The target was the ATP synthase F1 alpha subunit, possibly a single domain of it: MKKVAGPLKLDLAQYRALAAFAQFASDLDKATRDQLTRGEKLSEVIKQPQYQPLPVEKMVAILYVASRGQLDDIPTPRVKEFESGFYRFLESERATILAQLAASGALSDEIAAGLDEAVAAFRPGFLA

The starting binder was a nanobody, numbered sequentially along its chain: EVQLVESGGGLVQAGGSLRLSCVASGIILEGRLMAWYRQPPGNERDWVATILAELIFYADSVKGRFTVSRDNAKNTLYLQMNSLEPEDTATYYCWDYAGNIWGQGTLVTVSS

In silico complex, binder last:
């Protein structure tokens, strides 16, 4: 079994690669209002403390739901709050999704559908 | 053991095309968060493109000229590079987020 839940060892090159991705991804969304908003939220999601990287199951989960527009209406200063709440919701209410992602390291159609349902269940409580 | 092996680099004239391959072993690429990066001579690695399942993102400098695709049967990630310019000269790497694994790179040289 791949040790996906173990700590990611970030070195300087890996950290710079993540930061560069975040910067250029947001630039690519300049063509439309939705694309600009989407890029801004993706950039915020990818920002990580250099020594506290997200495990793959959380990174994939949040990148997926952000790409689906689920963060478009979240104020940018609250994006990290949304992430933290969503991760706790998945851990407590949808743990099977995280276990499947951690085991495979991959986003399948089944996991994607589960994430769509999970974020729909989570969002009302966060937005209220 | 997870390994990523890039190939397809070489010398090409400006305006030309190349197709890079990244063959993976020890993991299944389908659905994984993968990326292409490049390192120009004497410079730092630059992000080129990212793929997560059907979602594909490109750096502004390559959008419209480069295309990422994946062949699940061959467990291979591709980078099709068209309308190449001298500033595209770099060593190109594929990267797996989950394993933090880089390939050894393939050199692309674009001459004027």
């Amino acid at each position: 079994m791949k040790k996906v839940a173990g700590p990611l060892k970030l070195d300087l090159a890996q950290y710079r690669a993540l930061a560069a991705f975040a910067q250029f991804a947001s630039d690519l969304d300049k063509a439309t209002r939705d694309q600009l908003t989407r890029g801004e939220k993706l950039s915020e999601v990818i920002k990580q403390p250099q020594y506290q990287p997200l495990p793959v199951e959380k990174m994939v989960a949040i990148l997926y739901v952000a790409s689906r527009g689920q963060l478009d209406d979240i104020p940018t200063p609250r994006v990290k709050e949304f992430e933290s709440g969503f991760y706790r919701f998945l851990e407590s209410e949808r743990a099977t999704i995280l276990a499947q992602l951690a085991a495979s390291g991959a986003l399948s159609d089944e996991i994607a559908a589960g994430l769509d349902e999970a974020v729909a269940a989570f969002r009302p409580g966060f937005l209220a | 053991e997870v390994q990523l092996v890039e190939s397809g680099g070489g010398l090409v004239q400006a305006g030309g095309s190349l197709r890079l391959s990244c063959v993976a072993s020890g993991i299944i690429l389908e659905g994984r968060l993968m990326a292409w990066y490049r390192q120009p001579p004497g410079n730092e690695r630059d992000w080129v493109a990212t793929i997560l399942a059907e979602l594909i993102f490109y750096a502004d400098s390559v959008k419209g000229r480069f295309t990422v695709s994946r062949d699940n049967a061959k467990n291979t990630l591709y980078l099709q590079m068209n309308s190449l310019e001298p500033e595209d000269t770099a060593t190109y790497y594929c990267w797996d987020y989950a394993g933090n694994i880089w390939g050894q790179g393939t050199l692309v040289t674009v001459s004027s």

All structures and effects were computed by comparing predicted interfaces, and none was measured.

The first variant carried Asn100Arg in the binder's CDR3, where the asparagine lay against target Gln14. It was predicted to perform on par with the running best, the starting design. The arginine touched target Pro53 instead, in a different binding pose. Exchanging one contact for another apparently brought no net gain, and Asn100 was retained.

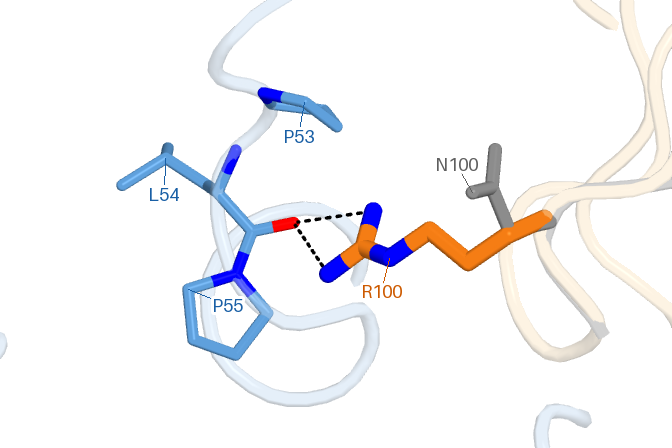
Asn100Arg near target Pro53, Leu54 and Pro55, with the old binder laid onto the new pose, the old side chain gray, the new one orange and target residues blue. Here and below, any dashes link polar atoms that lie close in one sampled model; the description keeps to bonds found in a majority of the models.

Tyr97Trp altered a CDR3 residue that contacted target Leu18, Val56 and Met59 and hydrogen-bonded to the backbone of target Leu54. This variant, compared with the running best, would be expected to bind much more weakly. It could not be placed reliably on the target. Tryptophan is bulkier and lacks tyrosine's hydroxyl, so it probably could not reproduce the same combination of packing and hydrogen bonding.

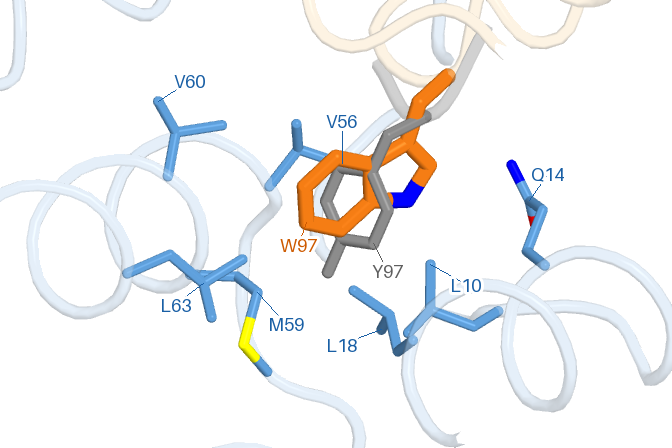
Tyr97Trp with target Leu18, Val56, Met59 and neighboring residues.

In CDR1, Gly31Gln replaced a glycine that formed a backbone-to-backbone hydrogen bond with target Leu107. The variant was predicted to bind far worse, and no dependable pose emerged. Glycine permits close approach and backbone angles that other residues disfavor, either of which the bond to this target loop may have required.

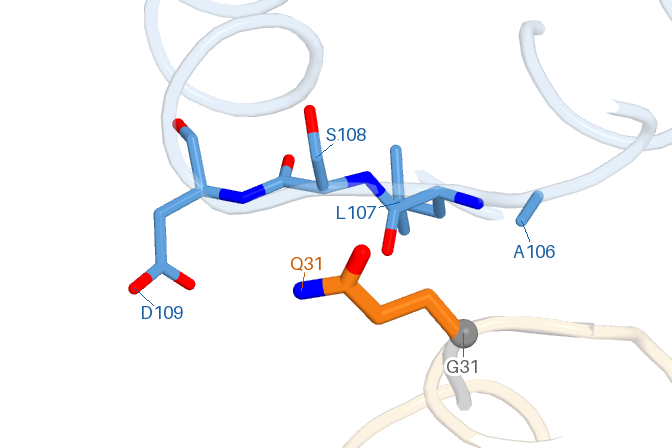
Gly31Gln, laid onto the earlier pose, beside target Ala106, Leu107 and Ser108.

The adjacent binder residue, Arg32, hydrogen-bonded to the backbone of target Ser104 and rested against Gly105 and Ala106. Once Arg32Leu was introduced, the predicted interaction weakened sharply, leaving the binder's position uncertain. A leucine side chain is shorter and cannot donate a hydrogen bond, so it presumably lost the hold on the end of this target helix.

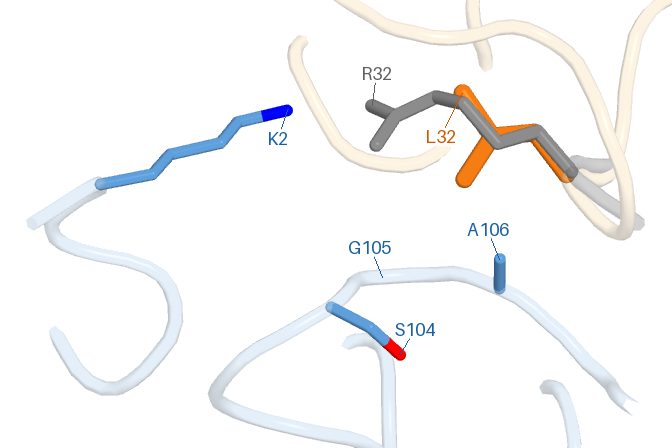
Arg32Leu, laid onto the earlier pose, beside target Ser104, Gly105 and Ala106.

Ala98Phe enlarged a CDR3 side chain that touched target Val56. Computed affinity following the substitution turned out much lower, with no well-defined complex. Although phenylalanine suits a hydrophobic partner chemically, a site that accommodated a methyl group may have had no room for a ring.

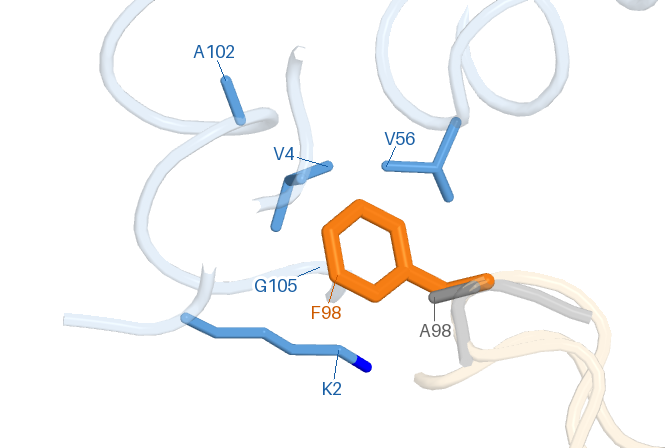
Ala98Phe, laid onto the earlier pose, near target Val4, Val56 and Ala102.

Leu52Gly removed a CDR2 side chain that nestled against target Val60, Leu63 and Leu107. In the model, the variant performed far worse than the running best and found no settled orientation. Leucine probably matched the shape of this hydrophobic patch, whereas glycine would leave it uncovered and loosen the binder's loop.

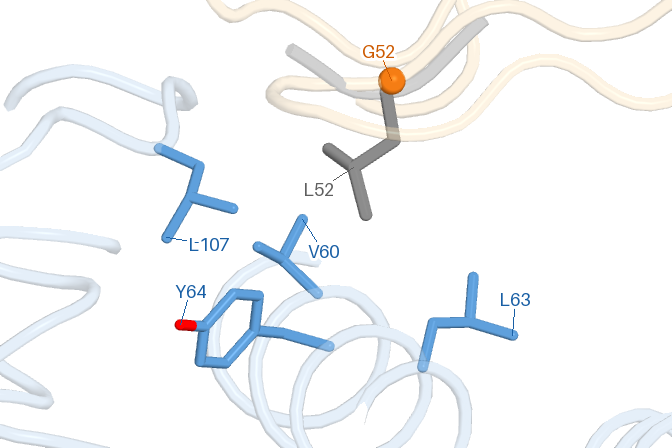
Leu52Gly, laid onto the earlier pose, with target Val60, Leu63, Tyr64 and Leu107.

Leu52Trp placed a large aromatic residue at the same binder position, where leucine met target Val60, Leu63 and Leu107. This variant would be expected to bind much more weakly than the running best. Its pose was also unresolved. Together, the two substitutions suggested that the patch required a side chain of about leucine's size, and that hydrophobicity alone was insufficient.

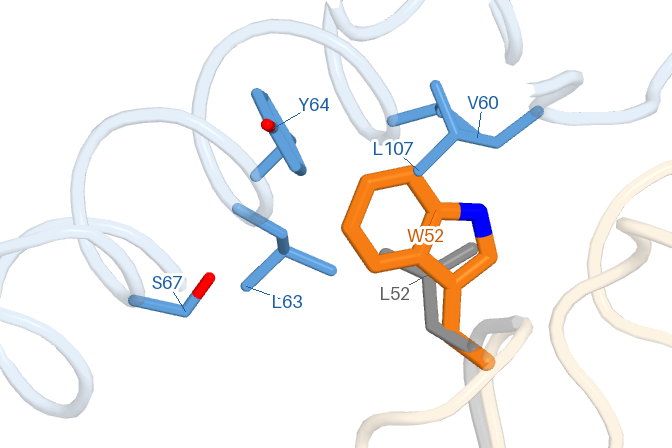
Leu52Trp, laid onto the earlier pose, with target Val60, Leu63, Tyr64 and Leu107.

Arg32Glu reversed the charge of the CDR1 residue that engaged target Ser104, Gly105 and Ala106. The variant was computed to bind far worse, and no credible arrangement was obtained. Backbone carbonyls exposed at the end of a helix favor hydrogen-bond donors, and glutamate, like leucine, offered no side-chain donor.

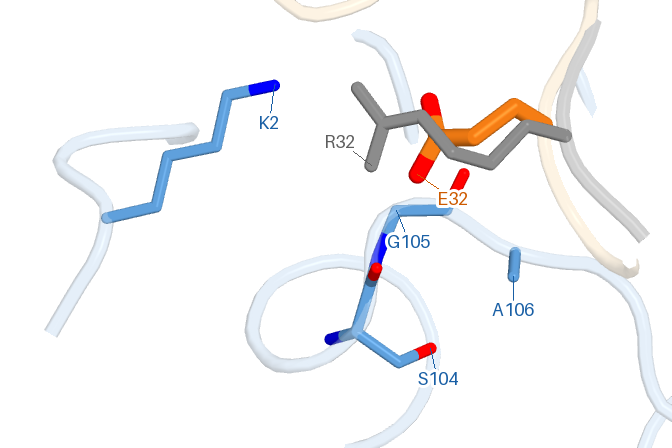
Arg32Glu, laid onto the earlier pose, near target Lys2, Ser104, Gly105 and Ala106.

Asp96Val changed a CDR3 residue that had no consistent contact with the target. With valine in place, the modelled interaction weakened greatly and the binder could not be positioned with confidence. The contacts did not explain this result, although the aspartate may have helped shape the loop carrying binder Tyr97 and Ala98.

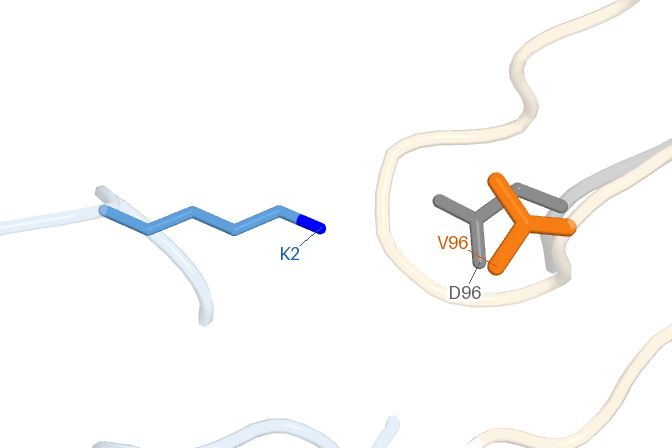
Asp96Val, laid onto the earlier pose, with target Lys2.

Leu33Phe modified a CDR1 residue that leaned on target Leu63. Predicted affinity turned out far lower, and the geometry of the complex was uncertain. Both side chains are hydrophobic, so the likely difficulty was fitting a broader, rigid ring against the target helix.

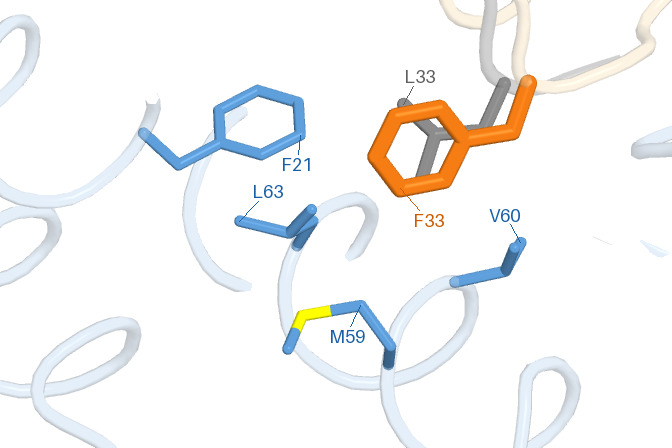
Leu33Phe with target Phe21, Met59, Val60 and Leu63.

Tyr97Phe removed only the hydroxyl from the binder residue that touched target Leu18, Val56 and Met59 and bonded to the Leu54 backbone. Against the target, this variant was predicted to perform far worse than the running best. It yielded no trustworthy pose. Because the ring was preserved, the comparison pointed to the hydroxyl, and presumably its hydrogen bond, as an important anchor.

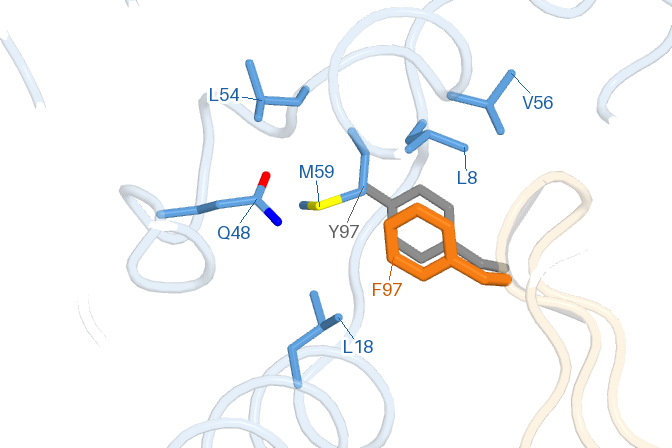
Tyr97Phe, laid onto the earlier pose, with target Leu18, Leu54, Val56 and Met59.

Tyr97Leu put an aliphatic side chain in place of the same tyrosine, with its hydrophobic partners and its bond to target Leu54. Much weaker binding would be expected than with the running best. Again the placement was unreliable. None of the three replacements could supply a hydroxyl, which suggested that nonpolar contact alone did not satisfy this site.

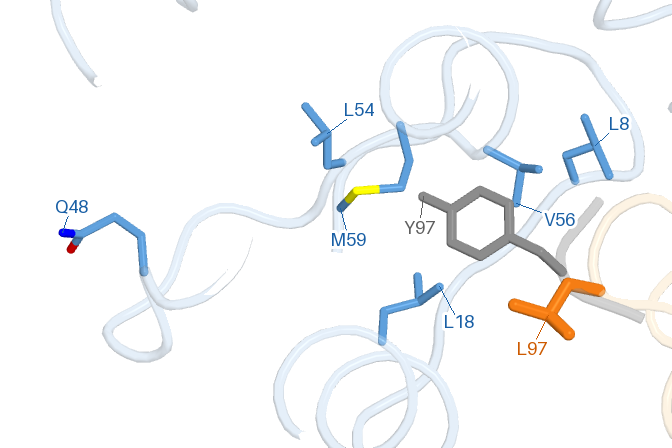
Tyr97Leu with target Leu18, Leu54, Val56 and Met59.

Gly99Ile added a branched side chain at a CDR3 position that made no steady contact with the target. The variant was predicted to bind better. Ile99 likewise had no lasting contact, but the pose shifted and binder Lys63 gained a salt bridge with target Asp27. The benefit therefore seemed indirect, perhaps arising because isoleucine restricted a flexible loop. This variant became the running best.

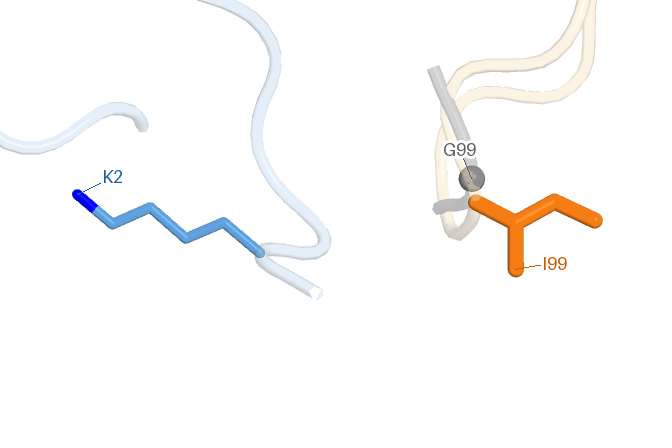
Gly99Ile with target Lys2.

On the Ile99 background, Arg32Asn shortened the CDR1 residue that in the starting design had engaged target Ser104, Gly105 and Ala106. Once it was introduced, the predicted interaction weakened severely, and no clear pose remained. Asparagine can donate hydrogen bonds, so polarity alone was evidently not enough. Arginine's reach, its positive charge or both probably mattered.

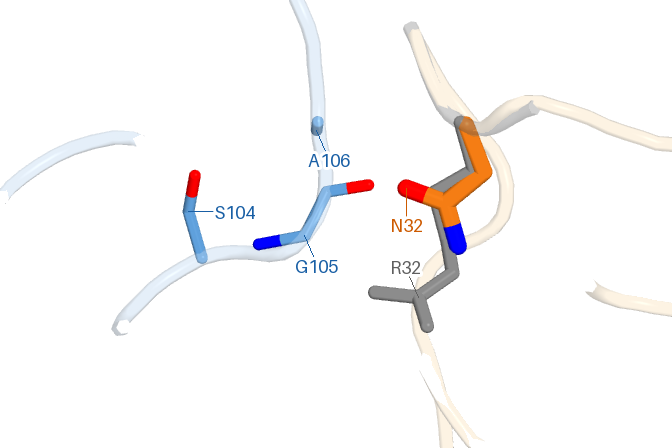
Arg32Asn, laid onto the earlier pose, beside target Ser104, Gly105 and Ala106.

Arg32Leu was then repeated with Ile99 present, again replacing the binder's link to the target Ser104 backbone. Computed affinity turned out far below that of the running best, and the binder had no definite placement. The change in CDR3 had apparently not relieved the dependence on arginine in CDR1.

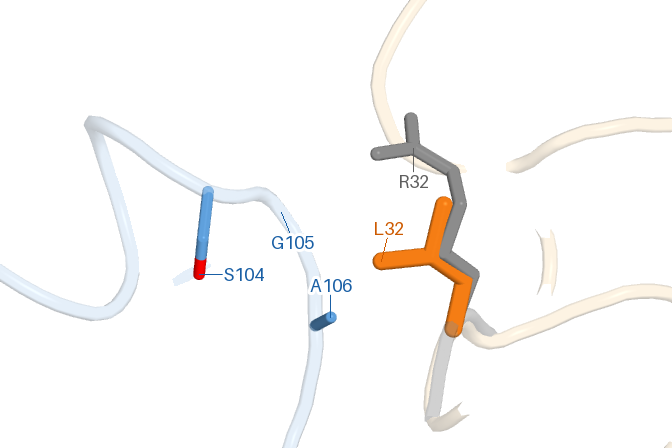
Arg32Leu on the Ile99 background, laid onto the earlier pose, beside target Ser104, Gly105 and Ala106.

Leu55Ile moved the branch point of a CDR2 side chain that lay against target Ser67. The variant was predicted to perform better than the running best. Isoleucine kept the Ser67 contact while the pose shifted: binder Trp47 left target Ala20 and met Asp27, and the salt bridge from binder Lys63 to Asp27 disappeared. That bridge was thus dispensable, and the altered side-chain shape may have seated the whole binder more favorably. Ile55 was carried forward with Ile99.

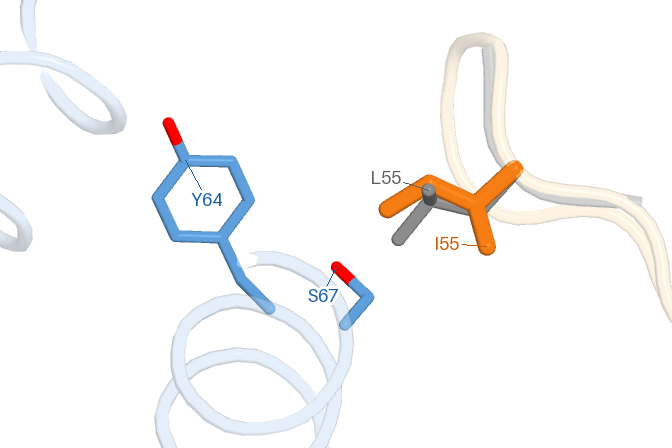
Leu55Ile near target Tyr64 and Ser67, with the old binder laid onto the new pose.

Ile55Val trimmed one carbon from the binder side chain now touching target Ser67. Compared with the running best, this variant would be expected to bind much more weakly. Valine only grazed Ser67, and the pose moved again. Binder Trp47 lost its contact with target Asp27, binder Thr50 with target Phe24, and binder Tyr97 with target Phe21. Since valine branches as isoleucine does, the position seemed to need length as well as shape, and Ile55 was kept.

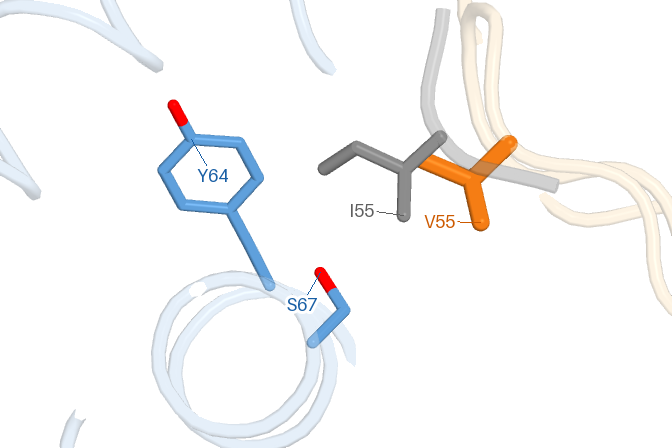
Ile55Val near target Tyr64 and Ser67.

Phe57Trp enlarged a CDR2 aromatic residue that, in the running best, contacted target Leu28 and Leu42. The variant was computed to bind better. Tryptophan preserved both contacts and also reached target Leu63. Its larger ring system likely covered more of this leucine-rich surface, and the substitution was retained.

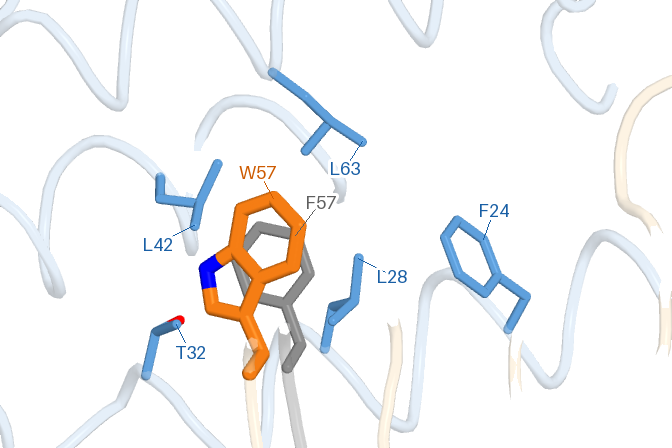
Phe57Trp with target Phe24, Leu28, Leu42 and Leu63.

The best design overall combined Leu55Ile, Phe57Trp and Gly99Ile. It was predicted to bind far better than the starting nanobody, through a confidently modelled interface.

Its sequence was: EVQLVESGGGLVQAGGSLRLSCVASGIILEGRLMAWYRQPPGNERDWVATILAEIIWYADSVKGRFTVSRDNAKNTLYLQMNSLEPEDTATYYCWDYAINIWGQGTLVTVSS

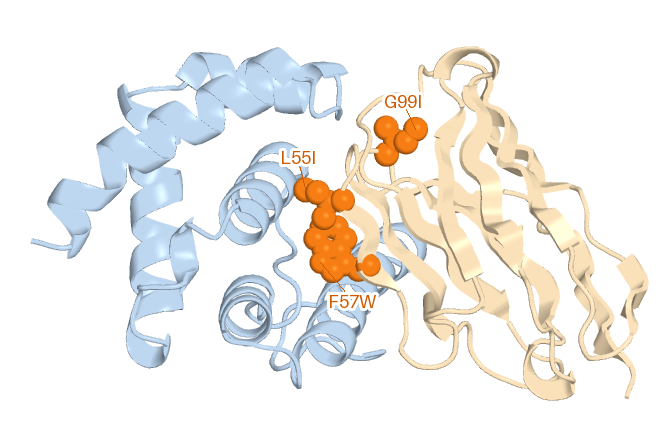
The whole final complex, with the target pale blue, the binder pale orange and the side chains that differ from the start shown as orange spheres.

Taken together, the predictions favored a binder that covered the target's hydrophobic helices with closely fitted side chains and was anchored by hydrogen bonds to the target backbone. The anchors were binder Gly31 at target Leu107, a long, positively charged Arg32 at target Ser104, and Tyr97, with its hydroxyl, at target Leu54. In the final model, the Tyr97 ring also met target Phe21, Phe24, Val56 and Met59. Binder Tyr37, Trp47, Thr50 and Trp95 lined the target stretch from Ala20 to Ala31, although their importance was not tested.

The preferred size of hydrophobic side chain depended on the site. The predictions favored leucine at binder positions 33 and 52, around target Val60 and Leu63, alanine at 98 against target Val56, isoleucine at 55 against target Ser67, and tryptophan at 57 among target Leu28, Leu42 and Leu63. They also favored Asp96 and Ile99 in CDR3, despite the lack of steady target contacts. They disfavored replacing any of the three anchors, introducing aromatic rings at 33, 52 or 98, and shortening the side chains at 52 or 55.